# Designing a helical minibinder against a Bacillaceae DUF2521 protein

A tryptophan marks one end of the site on this target, a DUF2521 family protein from Bacillaceae. From there, a mostly helical surface runs across aliphatic residues and a short loop, with acidic and basic side chains along the edges.

Target sequence: MSQVVSIADKRREKKWDFERKMLRKIDIRKMEKNIQEWIKPIMPFHLQAYPFLIDQCMDVVIDAFLLGTEYGKYGFKGEPLHQSKGRCFDVLAHLSHDLAATLSGWGNKGIEESTVIATDMLIGSWWEKGFNESYKAHKMRLV

Starting binder, 77 residues in two helices: NEIEEAIEEAEANLKEIAELKREIRSAIKEAEDDDDDEDSEELVEKLNILYVTVLAAKDRQSYILEELEELLDDDDD

Backbone model:
Amino acid sequence: MSQVVSIADKRREKKWDFERKMLRKIDIRKMEKNIQEWIKPIMPFHLQAYPFLIDQCMDVVIDAFLLGTEYGKYGFKGEPLHQSKGRCFDVLAHLSHDLAATLSGWGNKGIEESTVIATDMLIGSWWEKGFNESYKAHKMRLV
Amino acid sequence: NEIEEAIEEAEANLKEIAELKREIRSAIKEAEDDDDDEDSEELVEKLNILYVTVLAAKDRQSYILEELEELLDDDDD
Repeated sequence: MSQVVSIADKRREKKWDFERKMLRKIDIRKMEKNIQEWIKPIMPFHLQAYPFLIDQCMDVVIDAFLLGTEYGKYGFKGEPLHQSKGRCFDVLAHLSHDLAATLSGWGNKGIEESTVIATDMLIGSWWEKGFNESYKAHKMRLV
Repeated sequence: NEIEEAIEEAEANLKEIAELKREIRSAIKEAEDDDDDEDSEELVEKLNILYVTVLAAKDRQSYILEELEELLDDDDD
């Protein structure tokens, strides 16, 4: 009982410490700029009119980044990035479609397909950034 | 009960964290618009670190909420 709880507590603290280190690699300005680059062509004025949409995008993008950081250890062990990403397909697709649905609700009609494509690219890109940052961290520390 | 009160407090804290993230992002944008190069860049870097720190706090608060909700389910059973 107490040993199992202690082991679980230590594992959780290490996960939070690792996540905090990975999050420190995020440049918030670059993340917002990247979100704008993908979304503005579809919704040119909407992010200015509804600033909360930026924050919702950032929350999802950060989740994708953190998911990617969980898989960098597999890259360190030799797994190709696209194979690790494929293991996350269902979660990434869910994040993409949910964000696209949110954004489409505020945009002009007929942009649903373009919005899914944009959220797929945005979320996938930041998953890869998380994967690569975690890969670098494992390579340097042999964790 | 005390568990339900703790759940409400955790939910309120998560709402405050969301507001704080928005305010920090807004401050970053204001600091960028100020073209005082050296002080502006240092401020942006500190605000970026603060935003990331708030993200870490969100993760911990979310974990506490999940544990509290699990305790509430156990008590109901």

All structures and binding outcomes here are computed, and none is measured. Each variant is built on the working design, meaning the best so far, and compared with it. Replacements always refer to the binder.

## The middle of the site and the tryptophan end

The first variant is K29L+I49M+Y51L. Binder K29 forms a salt bridge with target E32, I49 grazes target R24, and Y51 rests on target I28 and M58. It scores below the starting design. The binder docks differently, with M49 on target W38, L51 on target I117 and L29 lacking a steady partner. Giving up both a charge pair and an aromatic contact may weaken the original pose.

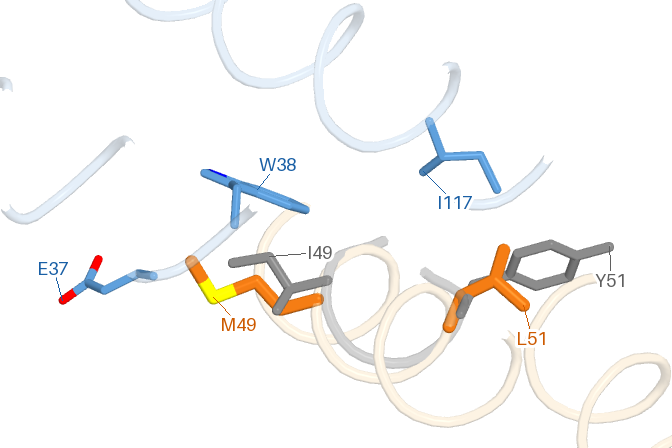
Y51L and I49M near target E37, W38 and I117, with the old binder laid onto the new pose (old side chains gray, new ones orange, target residues blue). Each close-up shows one of several predicted models, with close polar atoms joined by dashes; the text goes by what most predictions agree on, which may be fewer bonds.

In R22N+N48I+Y63Q, binder R22 starts against target D55, N48 hydrogen-bonds to the backbone of target I26 and I28, and Y63 lies on target R12 and W16, hydrogen-bonding to the arginine. The predicted loss is large. The pose changes again: N22 stays by D55, I48 moves to target R20, L23 and R24, and Q63 loses steady contact. An isoleucine side chain cannot hydrogen-bond, so the binder may have lost an anchor on the loop.

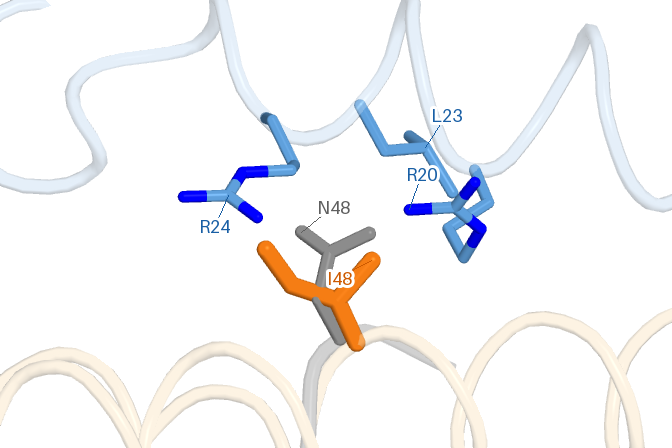
N48I with target R20, L23 and R24, the old binder laid onto the new pose.

E32Q+Y63M alters the binder's salt bridge to target R29, along with that same tyrosine on R12 and W16. Predicted affinity falls. Q32 still touches R29 and M63 still touches W16, but the bridge and the R12 contacts are gone, as is binder R60's bridge to target E13. The lost polar contacts could together account for the drop.

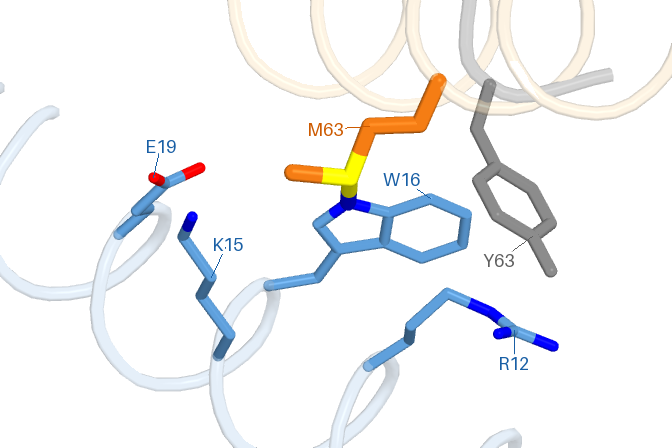
Y63M beside target R12, K15, W16 and E19.

Next comes D33A+D59V. Binder D33 has no steady partner, while binder D59 sits close to another acid, target E19. The pair scores above the starting design and becomes the working design. A33 remains out of contact, and V59 lightly brushes target W16, E19, L23 and L66. Relief of charge repulsion in a partly hydrophobic spot is the likeliest reason, although D33A may contribute.

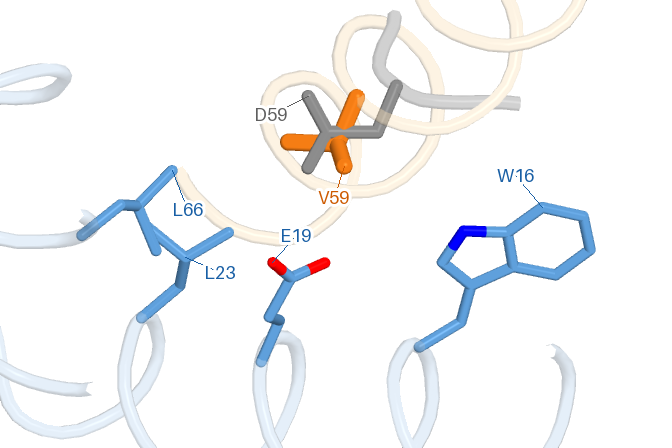
D59V among target W16, E19, L23 and L66.

## The loop and the neighboring arginines

N48Q+I49N+R60K changes the binder's link to the loop backbone, a residue now without steady contact, and an arginine that bridges to target E13 and lies on W16, near the like charge of target R20. The calculation disfavors it. Q48 leans on target R29 without the backbone bonds, N49 finds no partner, and K60 keeps only W16. New polar contacts form elsewhere, including binder K58 with target D63, but apparently do not make up for those lost.

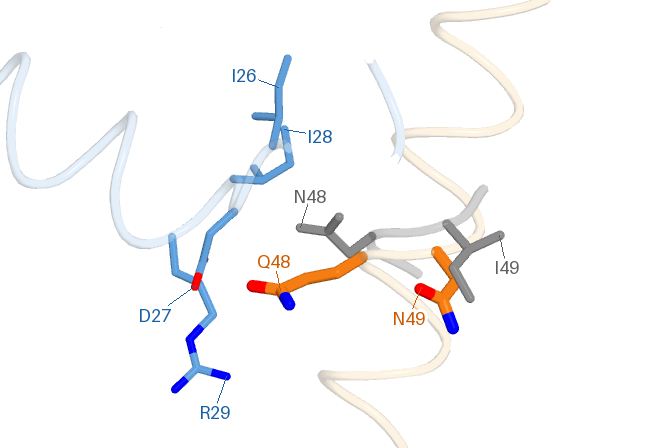
N48Q and I49N, shown with target I26, D27, I28 and R29.

N48Q+T53D replaces the loop-binding asparagine together with a threonine that just reaches target R24. This is a predicted loss. D53 gains a salt bridge to R24, while Q48 bonds to the backbone of target I28 and R29 instead of I26 and I28. Binder I28 also loses its packing against target I28. Glutamine's extra methylene may shift the fit against the loop.

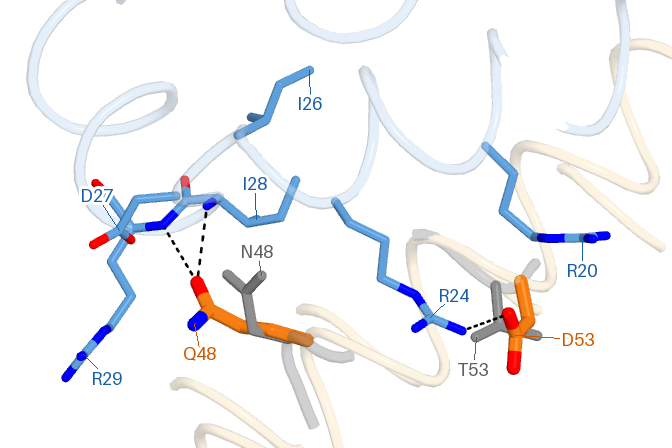
N48Q and T53D with target R20, R24 and loop-region residues I26 to R29.

E19A+D76N removes two binder acids, neither in steady contact with the target. The score is essentially unchanged, and the working design stays. The new residues make no steady contacts either, which fits the lack of effect.

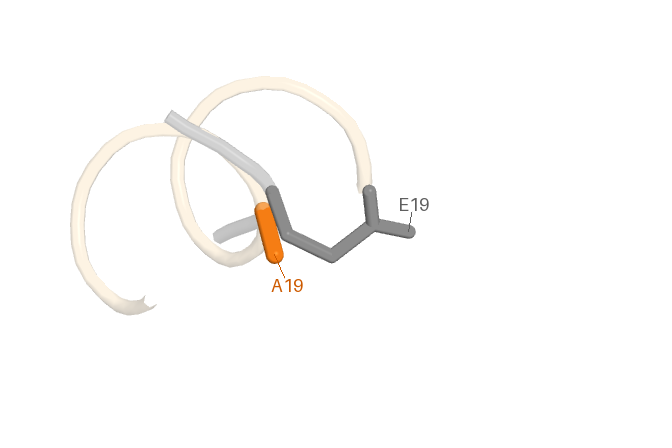
E19A, with no target residue close enough to draw.

## The acidic edge and the hydrophobic patch

Consider R25K+K58R+E67S. Binder R25 bridges to target E32 and D55, hydrogen-bonds to the backbone of P51, and lies across I54 and M58. Binder K58 skims target D59 and D63, and E67 pairs with target R12. Predicted affinity falls sharply. R58 gains a bridge to D63, but S67 loses R12 and K25 retains only D55 and M58. Lysine probably cannot reproduce the spread of bonds made by arginine's flat guanidinium group.

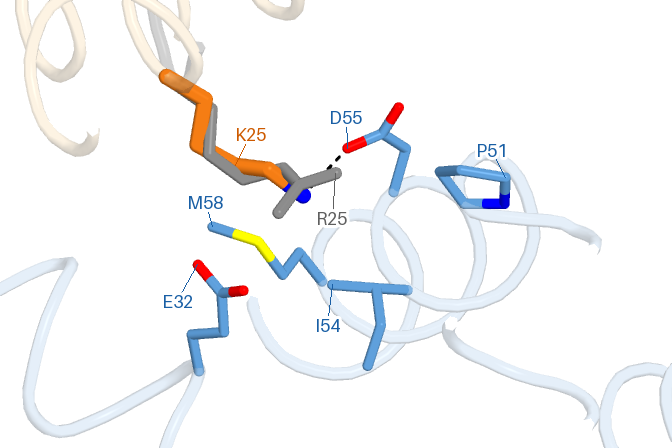
R25K with target E32, P51, I54, D55 and M58.

E41L+Y51D replaces a binder glutamate paired with target R29 and the tyrosine on target I28 and M58. It scores far below the working design. No reliable pose emerges, so new contacts cannot be assigned. Removing a salt bridge while putting a charge against a hydrophobic patch could be costly on both fronts.

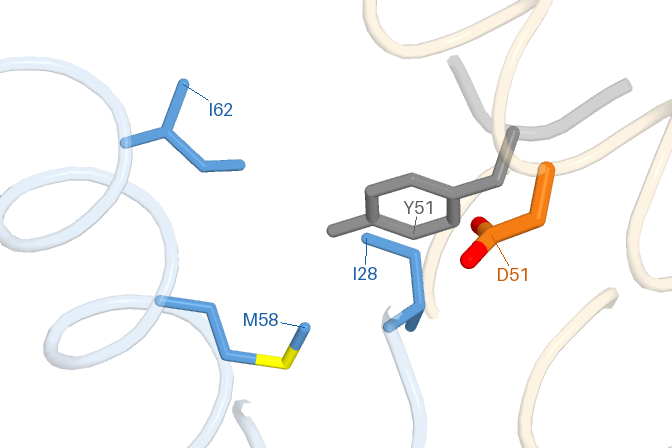
Y51D, shown with target I28, M58 and I62.

Y51M+E67Y changes that tyrosine and the binder's bridge to target R12. The calculation strongly disfavors the pair. M51 holds target I28 but not M58, and Y67 has no steady partner. Binder L55 also comes off target L23, while V59 settles on target L66. A flexible hydrophobic chain may cover the patch less well than the ring, though the lost bridge could matter too.

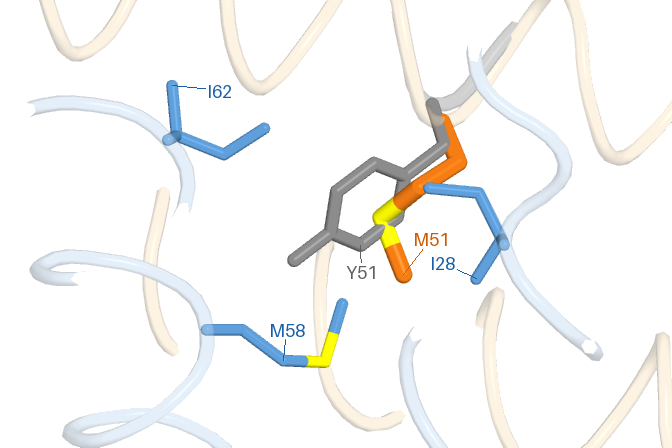
Y51M beside target I28, M58 and I62.

In K21M+R22A+Y51M, the binder's tyrosine on the patch changes along with K21 and R22, which pair with target D59 and D55 respectively. The result is a large predicted loss. The modelled pose is too uncertain to interpret, but stripping two positive charges from opposite an acidic edge plausibly compounds the loss of the ring.

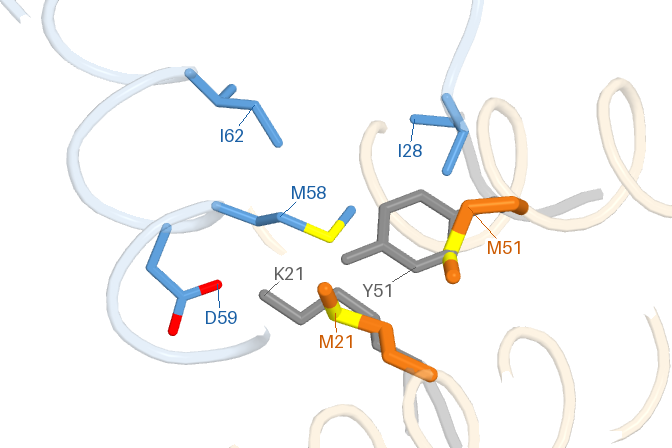
Y51M and K21M with target I28, M58, D59 and I62.

R25K+I28Y revisits the arginine spanning target E32, D55 and their neighbors, and changes binder I28, which touches target I28 and R29. It is computed to be highly unfavorable. K25 keeps both salt bridges but loses the packing and backbone bond, suggesting that charge alone is insufficient. Y28 touches only target I28, and binder E41 and V44 lose target R29, so the bulky ring may also be prying the surfaces apart.

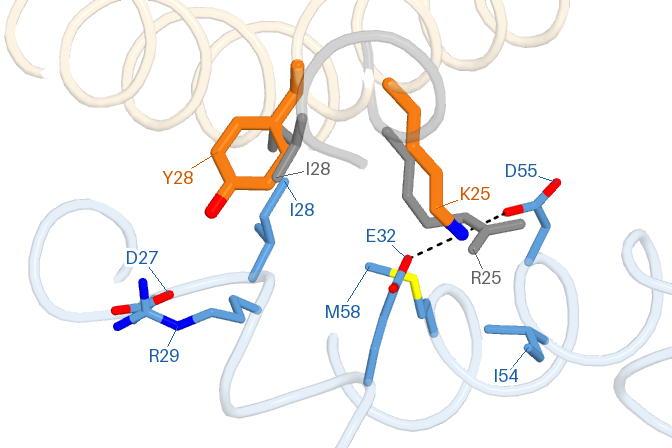
R25K and I28Y near target D27, I28, R29, E32, I54, D55 and M58.

## Around target R29 and E32

K29H+V44I+T53D involves the binder lysine paired with target E32, a valine against target R29, and the threonine at the fringe of target R24. Predicted affinity rises, and all three replacements carry forward. H29 hydrogen-bonds to E32, I44 stays on R29, and D53 bridges to R24. That bridge is an appealing explanation, though nothing isolates it. Its success here does point to N48Q as the problem in N48Q+T53D.

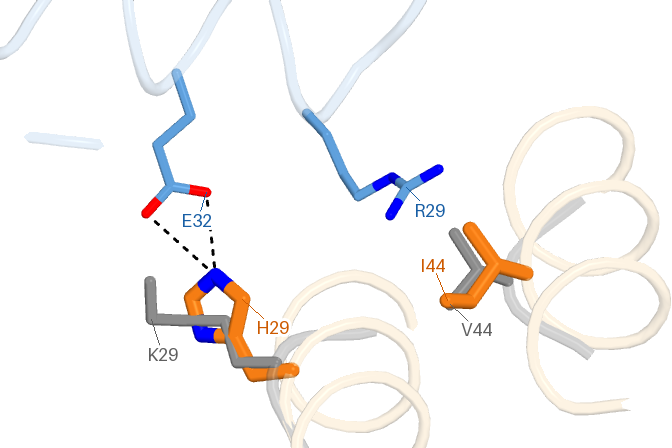
K29H and V44I beside target R29 and E32.

E32K+N48L+R60Y replaces the binder's contacts with target R29, the loop backbone, and the E13 and W16 region, respectively. It scores far lower, and the prediction settles on no dependable pose. A lysine facing R29 would be expected to repel it, and leucine cannot supply asparagine's hydrogen bonds.

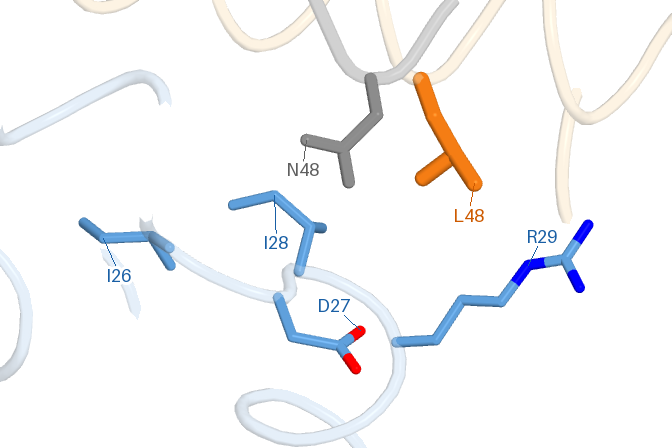
N48L, shown with target I26, D27, I28 and R29.

With H29D+I44M+Y51E, the binder residues at stake are the histidine bonded to target E32, the isoleucine on target R29, and the tyrosine on target I28 and M58. Predicted affinity drops steeply. D29 has no steady partner, M44 only grazes R29, and E51 keeps I28 alone. Binder E41's bridge to R29 also breaks. Acids probably suit neither the neighborhood of E32 nor the hydrophobic patch.

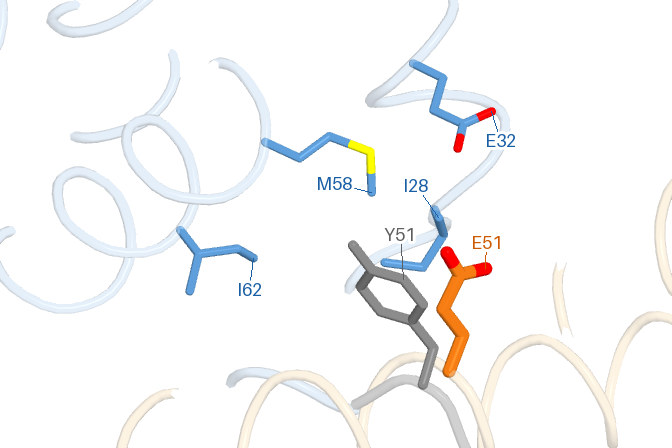
Y51E with target I28, E32, M58 and I62.

## Along the second helix

R25Q+K58R+V59W changes the binder arginine between target E32 and D55, a lysine now paired with target D59, and the valine lightly touching target W16, E19 and L66. This is strongly disfavored by the calculation. Q25 only skims D55 and M58, while R58 keeps its bridge. W59 packs against W16, E19, L23 and L66, yet binder Y51 loses target M58. The missing arginine, crowding by the tryptophan, or both could be responsible.

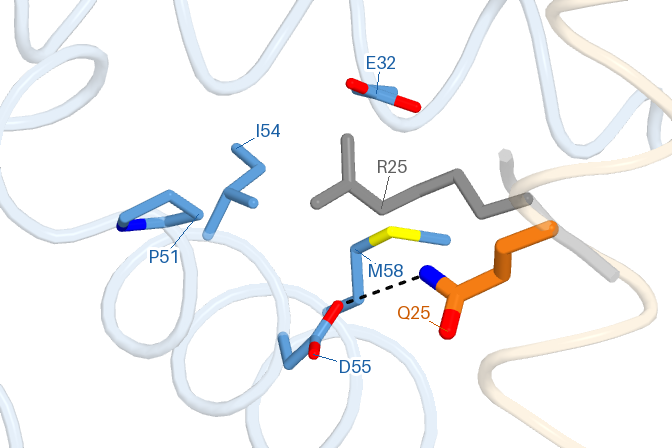
R25Q near target E32, P51, I54, D55 and M58.

I17V+N48Q+K58R combines a binder position without steady contact, the asparagine on the loop, and the lysine on target D59. It scores below the working design. V17 stays out of contact, R58 switches to target D63, and Q48 again bonds to the backbone of target I28 and R29. Every variant containing N48Q is a predicted loss, which suggests that side-chain length matters here.

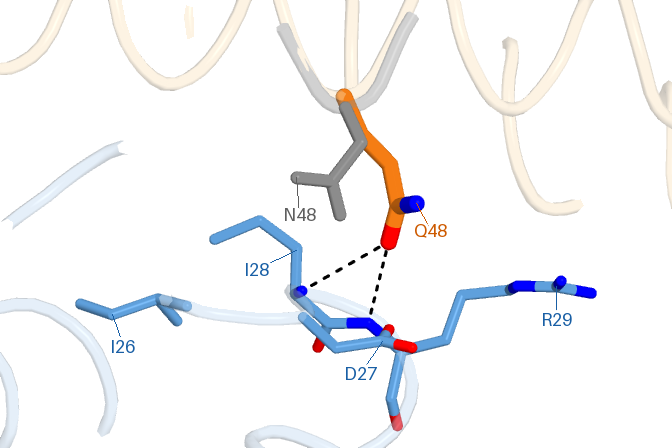
N48Q against target I26, D27, I28 and R29.

In L55A+R60K+E69K, binder L55 begins on target L23 and I62, R60 contacts target E13 and W16 near R20, and E69 has no steady partner. The combination is a predicted gain and becomes the working design. A55 touches its neighbors only lightly, K60 keeps W16 and remains near R20 but loses E13, and K69 makes no steady contact. Binder V52 now reaches target I28, so perhaps the helix seats better, but the contacts do not clearly explain the gain. R60K also appeared in a disfavored variant and cannot take the credit alone.

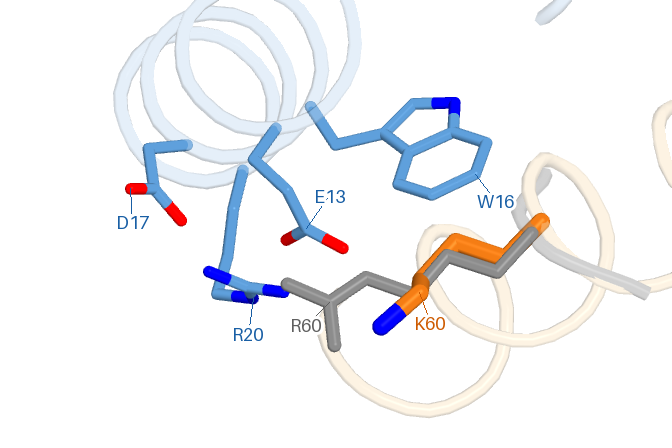
R60K among target E13, W16, D17 and R20.

V52A+A55S+Y63H alters the binder valine on target L23, R24 and I28, the alanine just reaching target L23 and I62, and the tyrosine on target R12 and W16. The score holds about level, so these are not kept. A52 retains L23 and R24, S55 resembles its predecessor, and H63 only grazes W16. New packing by binder I28, D53 and V59 may compensate, and Y63 appears replaceable in this setting.

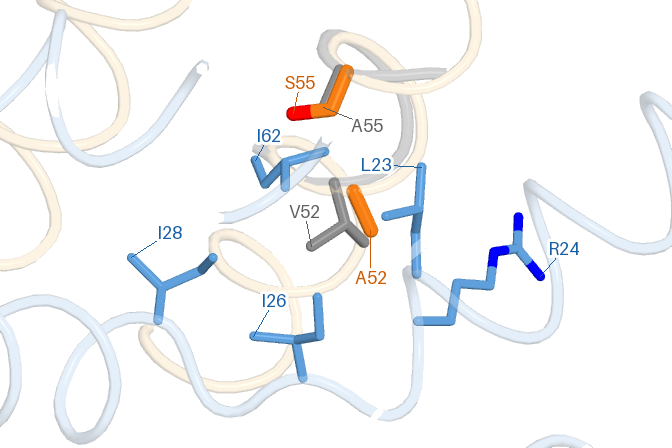
V52A and A55S with target L23, R24, I26, I28 and I62.

## What the predictions favor at this site

The best design carries K29H+D33A+V44I+T53D+L55A+D59V+R60K+E69K. It scores far above the start, with a confidently predicted interface.

Final sequence: NEIEEAIEEAEANLKEIAELKREIRSAIHEAEADDDDEDSEELIEKLNILYVDVAAAKVKQSYILEELKELLDDDDD

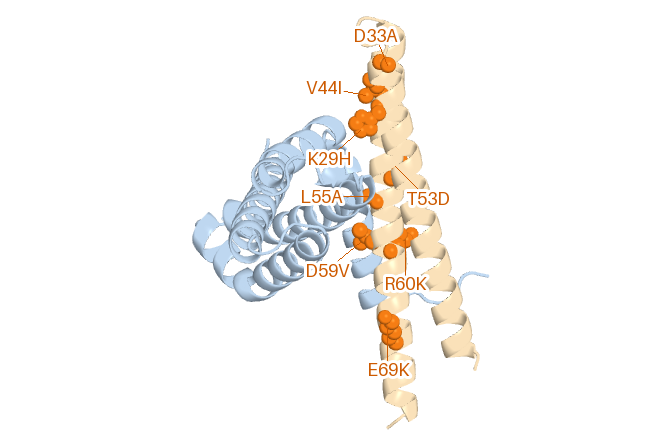
The final complex, target in pale blue and binder in pale orange, with side chains that differ from the start as orange spheres.

The predictions favor keeping three binder residues: arginine at 25 to span target E32 and D55 while packing on I54 and M58, asparagine at 48 to bond to the loop backbone, and tyrosine at 51 to cover target I28 and M58. Every variant replacing one of them scores lower, although each includes other changes too.

Around that core, the favored design matches charges. Binder K21 faces target D59, binder E32 and E41 face target R29, D53 faces target R24, and H29 hydrogen-bonds to target E32. It uses aliphatic side chains at binder 28, 44 and 52, alanine at 55, and a modest, uncharged valine at 59. K60 and Y63 cover the target's W16, with more apparent room for substitution.

The calculations argue against acids at binder 29, 51 and 59, against removing the positive residues opposite the acidic edge, and against lengthening the side chain at 48 or making it hydrophobic. Bulky rings at 28 and 59 appear only in strongly disfavored variants, so extra packing there is unlikely to be worth disturbing the core.